Biochemist: A glutamate on one of the target's helices holds three of the nanobody's serines by hydrogen bonds. The target is an ABM domain-containing protein from Lactobacillales.

Its sequence is: MIIVNAKFYIKEDKKSQFLKEIEGLISASKKDEGCLEYSLYESTDNQLEFVMIENWESQEAIEKHNTNPLLLAFAKNLSTYSSKKPVLQIAETK

The starting nanobody is: EVQLVESGGRLVRTGGSLRLSCAASGRTISTFTMGWFRQAPGKEREVVAAISASGSRTWHADFVKGRFTISRDNAKNTVYLQMNSLKPEDTAVYYCAAFSLPLTSNGFQEYWGQGTQVTVSS

A model of the two together, with the target as the first chain:
């Protein structure tokens, strides 16, 4: 199992647009083959910081997800929402 | 520091064919998801096609399905878009993009080309 944590830092005036777009991405990603978890969490200490917690069965599942059109549409806009670059952490379970 | 340069855009007649190329320099793109996007005048940039880093998975938008084919040649550090049966509504600036989603220790990276104009005449 592969765990991906993607941390987002969002501009205040872009928060609503970010949440609306990412809602569609979450729904589509949960249907992607090999997706075990795809959930967004907001920091209790900072309402402009979020983490996407993703669990994937395999590297192949992630590679297919990387061609998801909603992921690419989100990625295209991500720099416009962000106050600083996202941080990704990837781990594999034993 | 990936630089992407699109080429091959030109004026073509309806029903014609065109092949776009996206040459990458600075780094290999073999670990990047690659996409073709387009932007028509007065419209937002939209995803046309995507190809996984290994090239094993592709996606094409419904409005180009059966007409356009994305491909990559990692040895040449290049991505292609074969465009067949072109229509006037395919007229747009076409952009190549590279995304490091989500598999890089270097964090999120995105790179964009300057675009190449495709014009389809009746």
């Amino acid at each position: 199992m592969i765990i991906v944590n993607a941390k987002f830092y969002i501009k205040e005036d872009k928060k609503s647009q970010f949440l609306k777009e990412i809602e569609g991405l979450i729904s589509a990603s949960k249907k992607d083959e090999g997706c075990l978890e795809y959930s967004l969490y907001e920091s209790t200490d900072n309402q402009l910081e979020f983490v996407m917690i993703e669990n994937w069965e395999s590297q192949e599942a992630i590679e297919k997800h990387n061609t998801n059109p909603l992921l690419l549409a989100f990625a295209k806009n991500l720099s416009t929402y962000s106050s600083k670059k996202p941080v990704l952490q990837i781990a594999e379970t034993k | 520091e990936v630089q992407l340069v699109e080429s091959g855009g030109r004026l073509v007649r309806t029903g014609g064919s065109l092949r776009l190329s996206c040459a990458a320099s600075g780094r290999t793109i073999s670990t990047f998801t690659m996409g073709w996007f387009r932007q028509a005048p007065g419209k937002e940039r939209e995803v046309v096609a995507a190809i996984s880093a290994s090239g094993s998975r592709t996606w094409h938008a419904d409005f180009v399905k059966g007409r356009f084919t994305i491909s990559r040649d990692n040895a040449k550090n290049t991505v292609y878009l074969q465009m067949n049966s072109l229509k006037p509504e395919d007229t747009a600036v076409y952009y190549c993009a590279a995304f490091s989603l989500p598999l890089t220790s270097n964090g999120f990276q995105e790179y964009w080309g300057q675009g190449t104009q495709v014009t389809v005449s009746s």

How should I read the comparisons?

Structural biologist: The structures are predictions, and every outcome is computed from the modelled interface, not measured. Each design is compared with the baseline, the best so far. Numbering runs sequentially along each chain, without an antibody scheme, and that target glutamate is E63.

Biochemist: In the binder's CDR3, L101 rests against target L71. What does L101V do?

Structural biologist: Predicted affinity holds steady, so the baseline stays. The valine meets target N66 instead, and binder F108 picks up target L88. These contacts may offset the one lost.

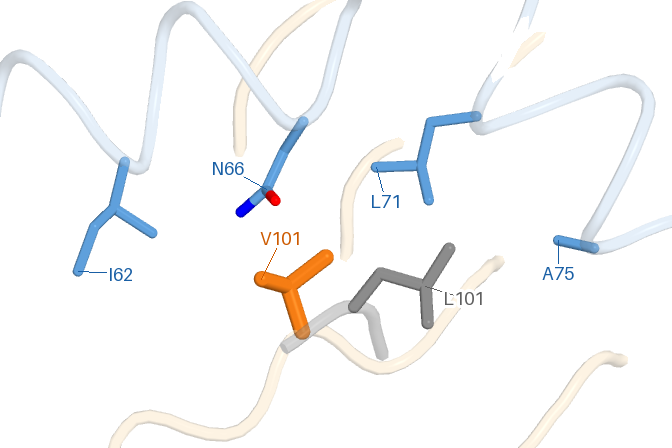
L101V beside target I62, N66, L71 and A75, with the old side chain gray, the new one orange and target residues blue. The close-ups each come from a single predicted structure, whose polar contacts are dashed; the text counts only contacts that most of the models share.

Biochemist: S52 in CDR2 lies against target E63 and hydrogen-bonds to it. What about S52E?

Structural biologist: Predicted affinity falls sharply, and the binder has no reliable placement. Putting a negative charge beside another, in place of a hydrogen-bond donor, probably causes repulsion.

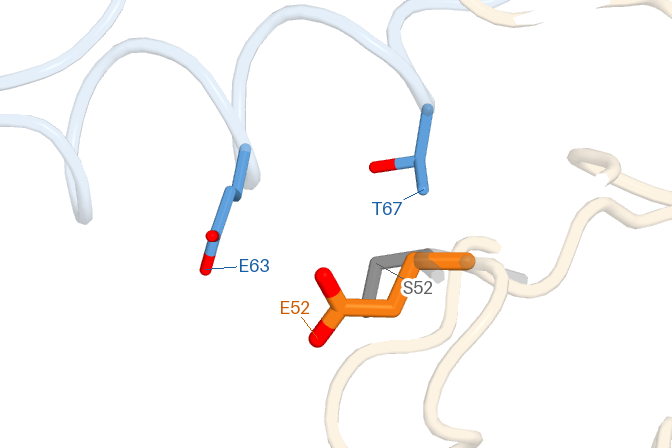
S52E with target E63 and T67.

Biochemist: T33 in CDR1 only grazes target N66 and L72. How does T33Q fare?

Structural biologist: It is expected to hurt badly. The complex is too uncertain to read contacts from, but glutamine may be too long for the space threonine occupies.

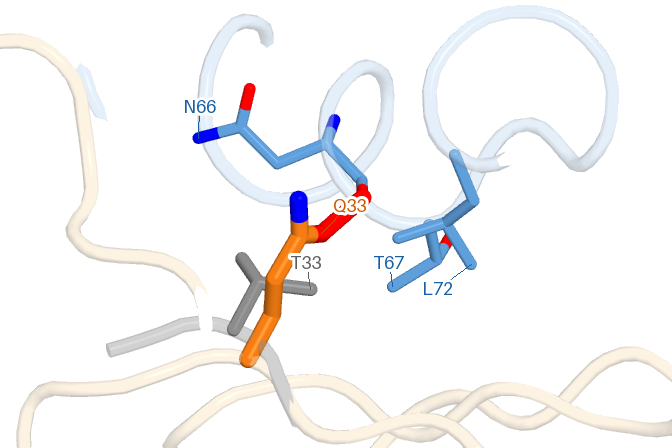
T33Q near target N66, T67 and L72.

Biochemist: A53 in CDR2 just brushes target E63. And A53K?

Structural biologist: Predicted affinity is essentially unchanged, and the swap isn't kept. Lysine also just brushes E63, while binder W59 adds a contact with target T67. The opposite charges apparently never pair closely.

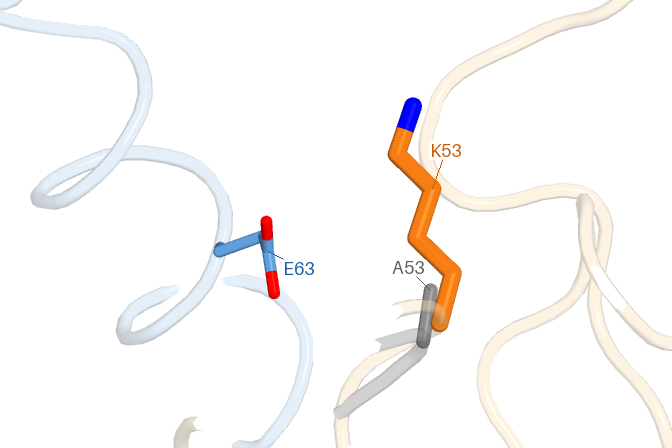
A53K next to target E63.

Biochemist: Back at T33, with its faint contact to target N66 and L72, what does T33Y give?

Structural biologist: A large fall in predicted affinity, with no trustworthy binding arrangement. Both tyrosine and glutamine are bigger than threonine, which suggests that room is limited here.

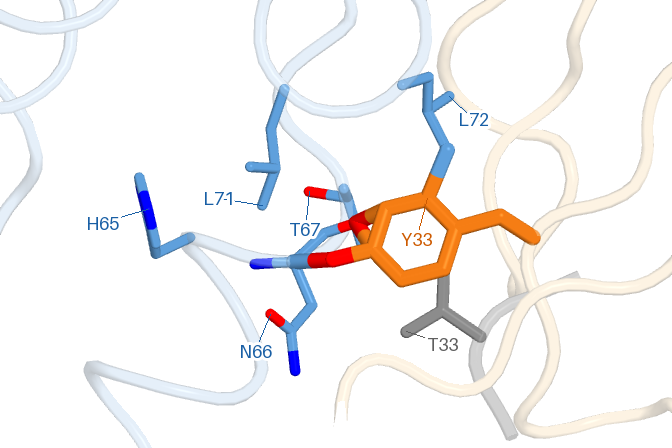
T33Y among target H65, N66, T67, L71 and L72.

Biochemist: F108 in CDR3 leans on target A75 and L78. What happens with F108S?

Structural biologist: It is expected to be neutral, so the baseline stands. Serine makes no consistent contact with the target, implying that the ring contributes little in this design.

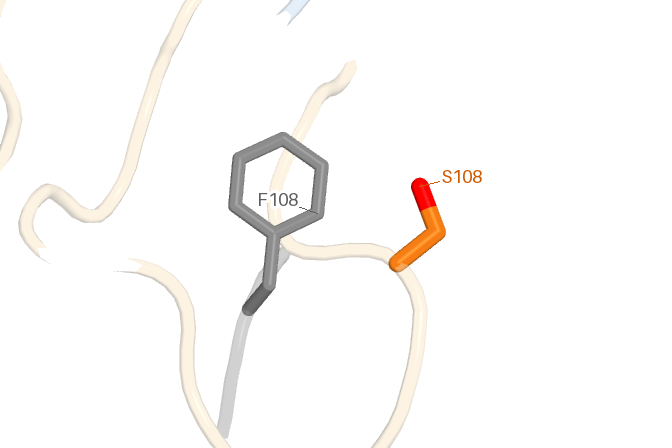
F108S, with the old binder laid onto the new pose and no target residue close enough to draw.

Biochemist: And F108V, replacing that same ring on target A75 and L78?

Structural biologist: Again predicted affinity hardly moves, and phenylalanine stays. Valine skims target A75, L78 and P86. The position seems tolerant of smaller side chains, polar or not.

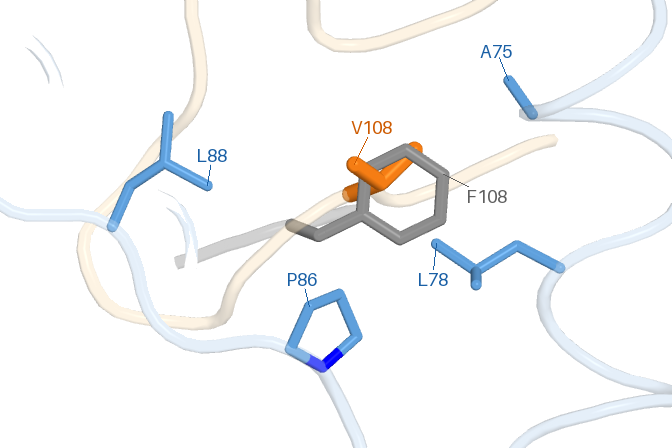
F108V with target A75, L78, P86 and L88.

Biochemist: What about T33K+P102M? T33 grazes target N66 and L72, while P102 in CDR3 lightly touches target N66, L88 and I90.

Structural biologist: The pair is expected to hurt severely, and no dependable pose emerges. Lysine would fit the idea of crowding at binder position 33, but its effect can't be separated from methionine's.

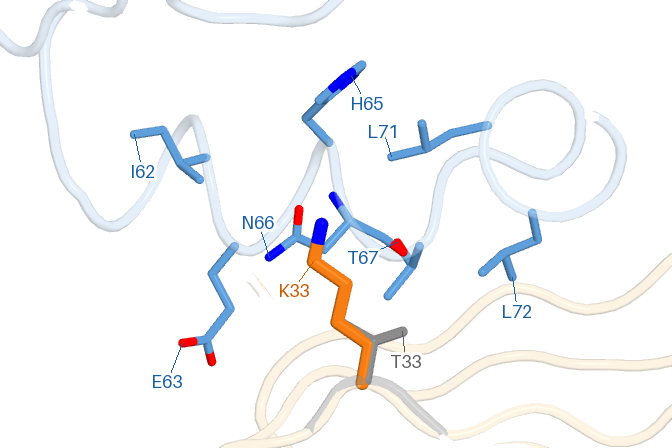
T33K, with the variant laid onto the earlier design's pose, near target I62, E63, H65, N66, T67, L71 and L72.

Biochemist: S52 has that hydrogen bond to target E63. How does S52N compare?

Structural biologist: Predicted affinity falls, though less than with glutamate, and the binder's placement is uncertain. Asparagine is neutral and can donate hydrogen bonds, so charge can't explain both results. Serine's small size probably matters too.

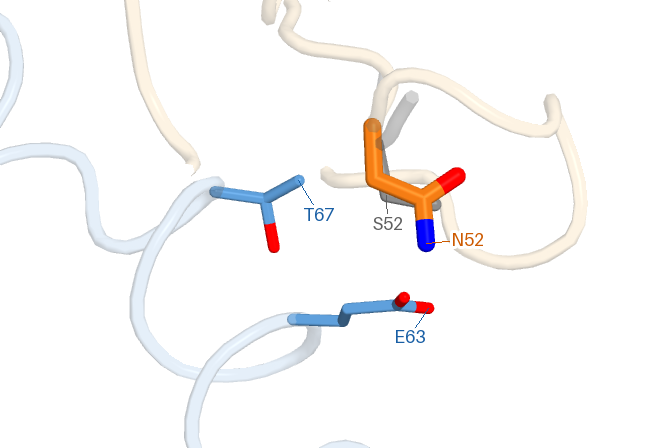
S52N with target E63 and T67.

Biochemist: G107 in CDR3 has no lasting contact with the target. What does G107E do?

Structural biologist: Predicted affinity rises greatly, making this the new baseline. The glutamate lies against target K85. Binder P102 now meets target V4 and I90, and binder N106 forms a backbone-to-backbone hydrogen bond with target L88. Attraction to the lysine may draw CDR3 into line with that strand.

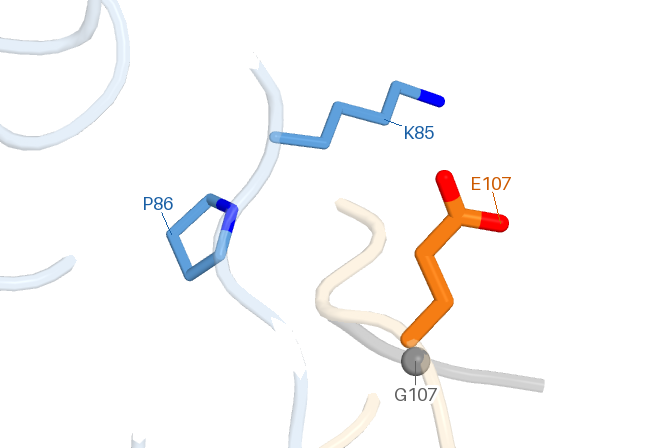
G107E beside target K85 and P86.

Biochemist: With G107E carried forward, consider F99N. F99 in CDR3 covers target L72 and A75.

Structural biologist: Predicted affinity falls steeply, leaving no convincing model of the complex. A small polar amide is probably a poor cover for that hydrophobic patch of helix.

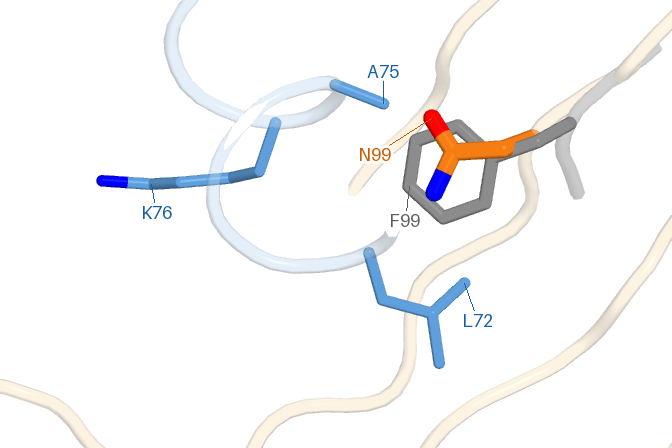
F99N near target L72, A75 and K76.

Biochemist: And if the same phenylalanine on target L72 and A75 becomes tryptophan, F99W?

Structural biologist: That is expected to hurt as well, though less. Tryptophan keeps both contacts, but binder F37 loses target L72. Binder P102 trades target I90 for L88 and gains a hydrogen bond from its backbone to target N66. The larger ring seems to disturb the surrounding fit.

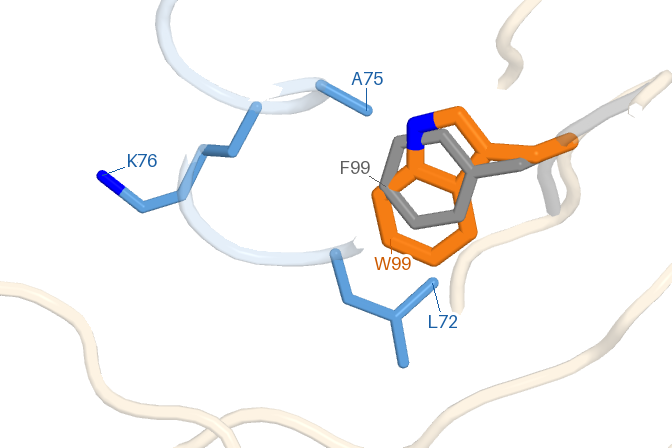
F99W near target L72, A75 and K76.

Biochemist: Binder N106 pairs its backbone with that of target L88. What comes of N106G?

Structural biologist: It is expected to help, and joins G107E in the baseline. The backbone bond survives. Binder A50 gains target L72, binder R57 gains target E63 and binder W59 gains target T67, while binder P102 loses target I90. Glycine's flexibility may let the loop hold the strand with less strain.

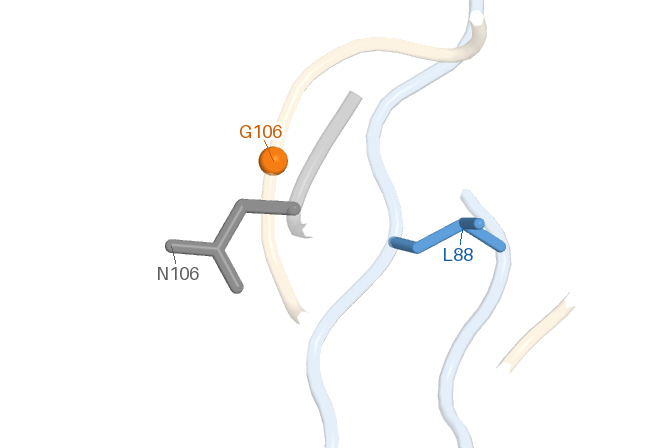
N106G beside target L88.

Biochemist: In CDR2, A53 brushes target E63, and R57 lies against target E63 and K64. What about A53Y+R57Y?

Structural biologist: Predicted affinity rises, and both swaps enter the baseline. Y53 presses against E63 and hydrogen-bonds to it, Y57 keeps the arginine's two partners, and binder P102 regains target I90. The new bond could contribute, as could removing a positive charge near K64, but neither swap is isolated.

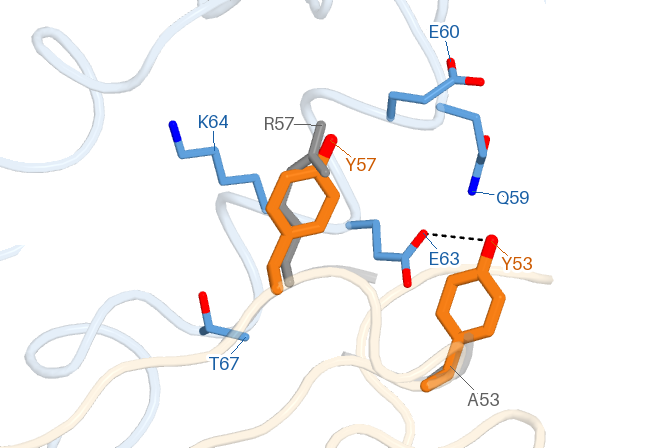
A53Y+R57Y with target Q59, E60, E63, K64 and T67.

Biochemist: S105 in CDR3 now hydrogen-bonds to the backbone of target I90. What does S105T change?

Structural biologist: Predicted affinity stays level, so serine remains. Threonine preserves the bond and adds a contact with target Q89. The shared hydroxyl probably does the useful work.

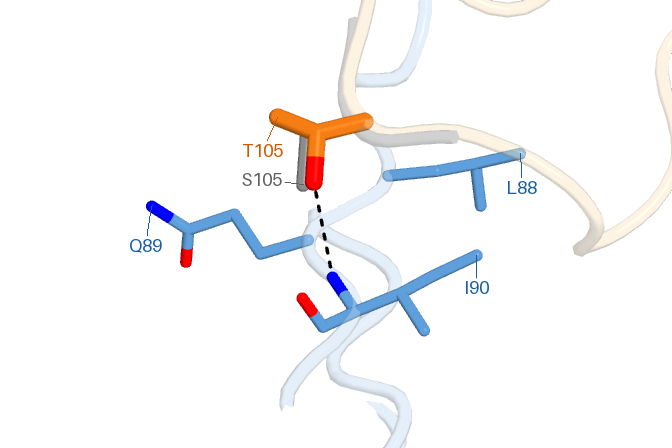
S105T along target L88, Q89 and I90.

Biochemist: Binder P102 sits against target L88 and I90. How does P102N fare?

Structural biologist: No real change is expected, and the baseline keeps proline. Asparagine only skims target Q59, I62, N66 and I90. The contacts don't explain why looser packing costs so little.

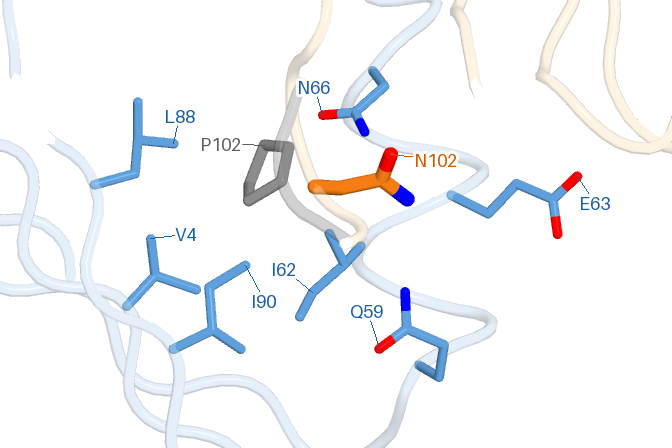
P102N among target V4, Q59, I62, E63, N66, L88 and I90.

Biochemist: A50 in CDR2 touches target T67 and L72. What happens with A50I?

Structural biologist: Predicted affinity falls a long way, so alanine stays. Isoleucine keeps those partners and adds target P69, but the binder shifts. Its L101 gains target L72 and its L103 gains target L88 and I90, while framework F37 loses target L72 and K76, and framework R45 loses K76. The extra bulk probably levers the framework off the helix.

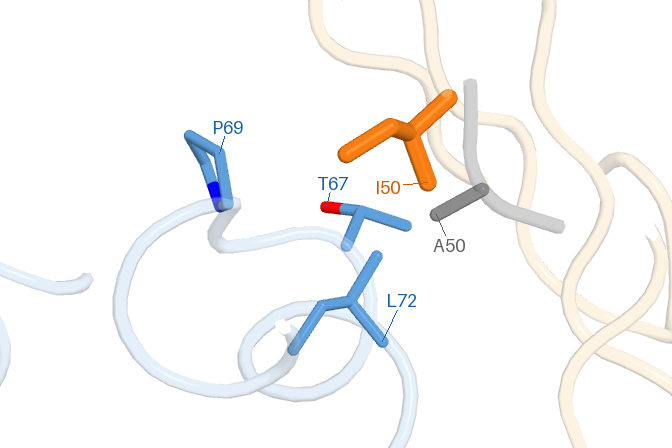
A50I with target T67, P69 and L72.

Biochemist: Which design comes out best overall?

Structural biologist: The one carrying A53Y+R57Y+N106G+G107E, with a confidently modelled interface and predicted affinity far above the start.

Its sequence is: EVQLVESGGRLVRTGGSLRLSCAASGRTISTFTMGWFRQAPGKEREVVAAISYSGSYTWHADFVKGRFTISRDNAKNTVYLQMNSLKPEDTAVYYCAAFSLPLTSGEFQEYWGQGTQVTVSS

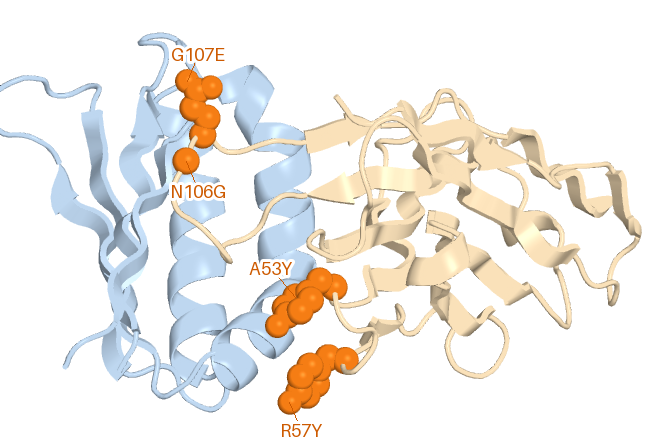
The whole final complex, with the target pale blue, the binder pale orange and side chains that differ from the start as orange spheres.

Biochemist: So what does this target want from a binder?

Structural biologist: The predictions favor three areas of contact. Around target E63, they favor hydroxyl donors: serines at binder positions 52 and 54, with tyrosines at 53 and 57, supported as a pair. Y53 adds a hydrogen bond, while Y57 supplies packing.

Over the target's helical surface at P69, L72, A75 and K76, they favor a close, largely hydrophobic fit. That means phenylalanine at binder position 99 and a small alanine at 50, alongside binder F37, R45, V47, W59 and W112, whose roles are inferred from contacts alone.

Along target K85 to I90, they favor a CDR3 that follows the strand, with a hydroxyl at binder position 105, glycine at 106 for a backbone bond to target L88, and glutamate at 107 beside K85, the swap with the largest predicted gain.

Binder positions 101, 102 and 108 appear more forgiving. The predictions argue against larger side chains at 33, 50 and 52, especially an acid at 52, and against either a small polar residue or a bigger ring at 99.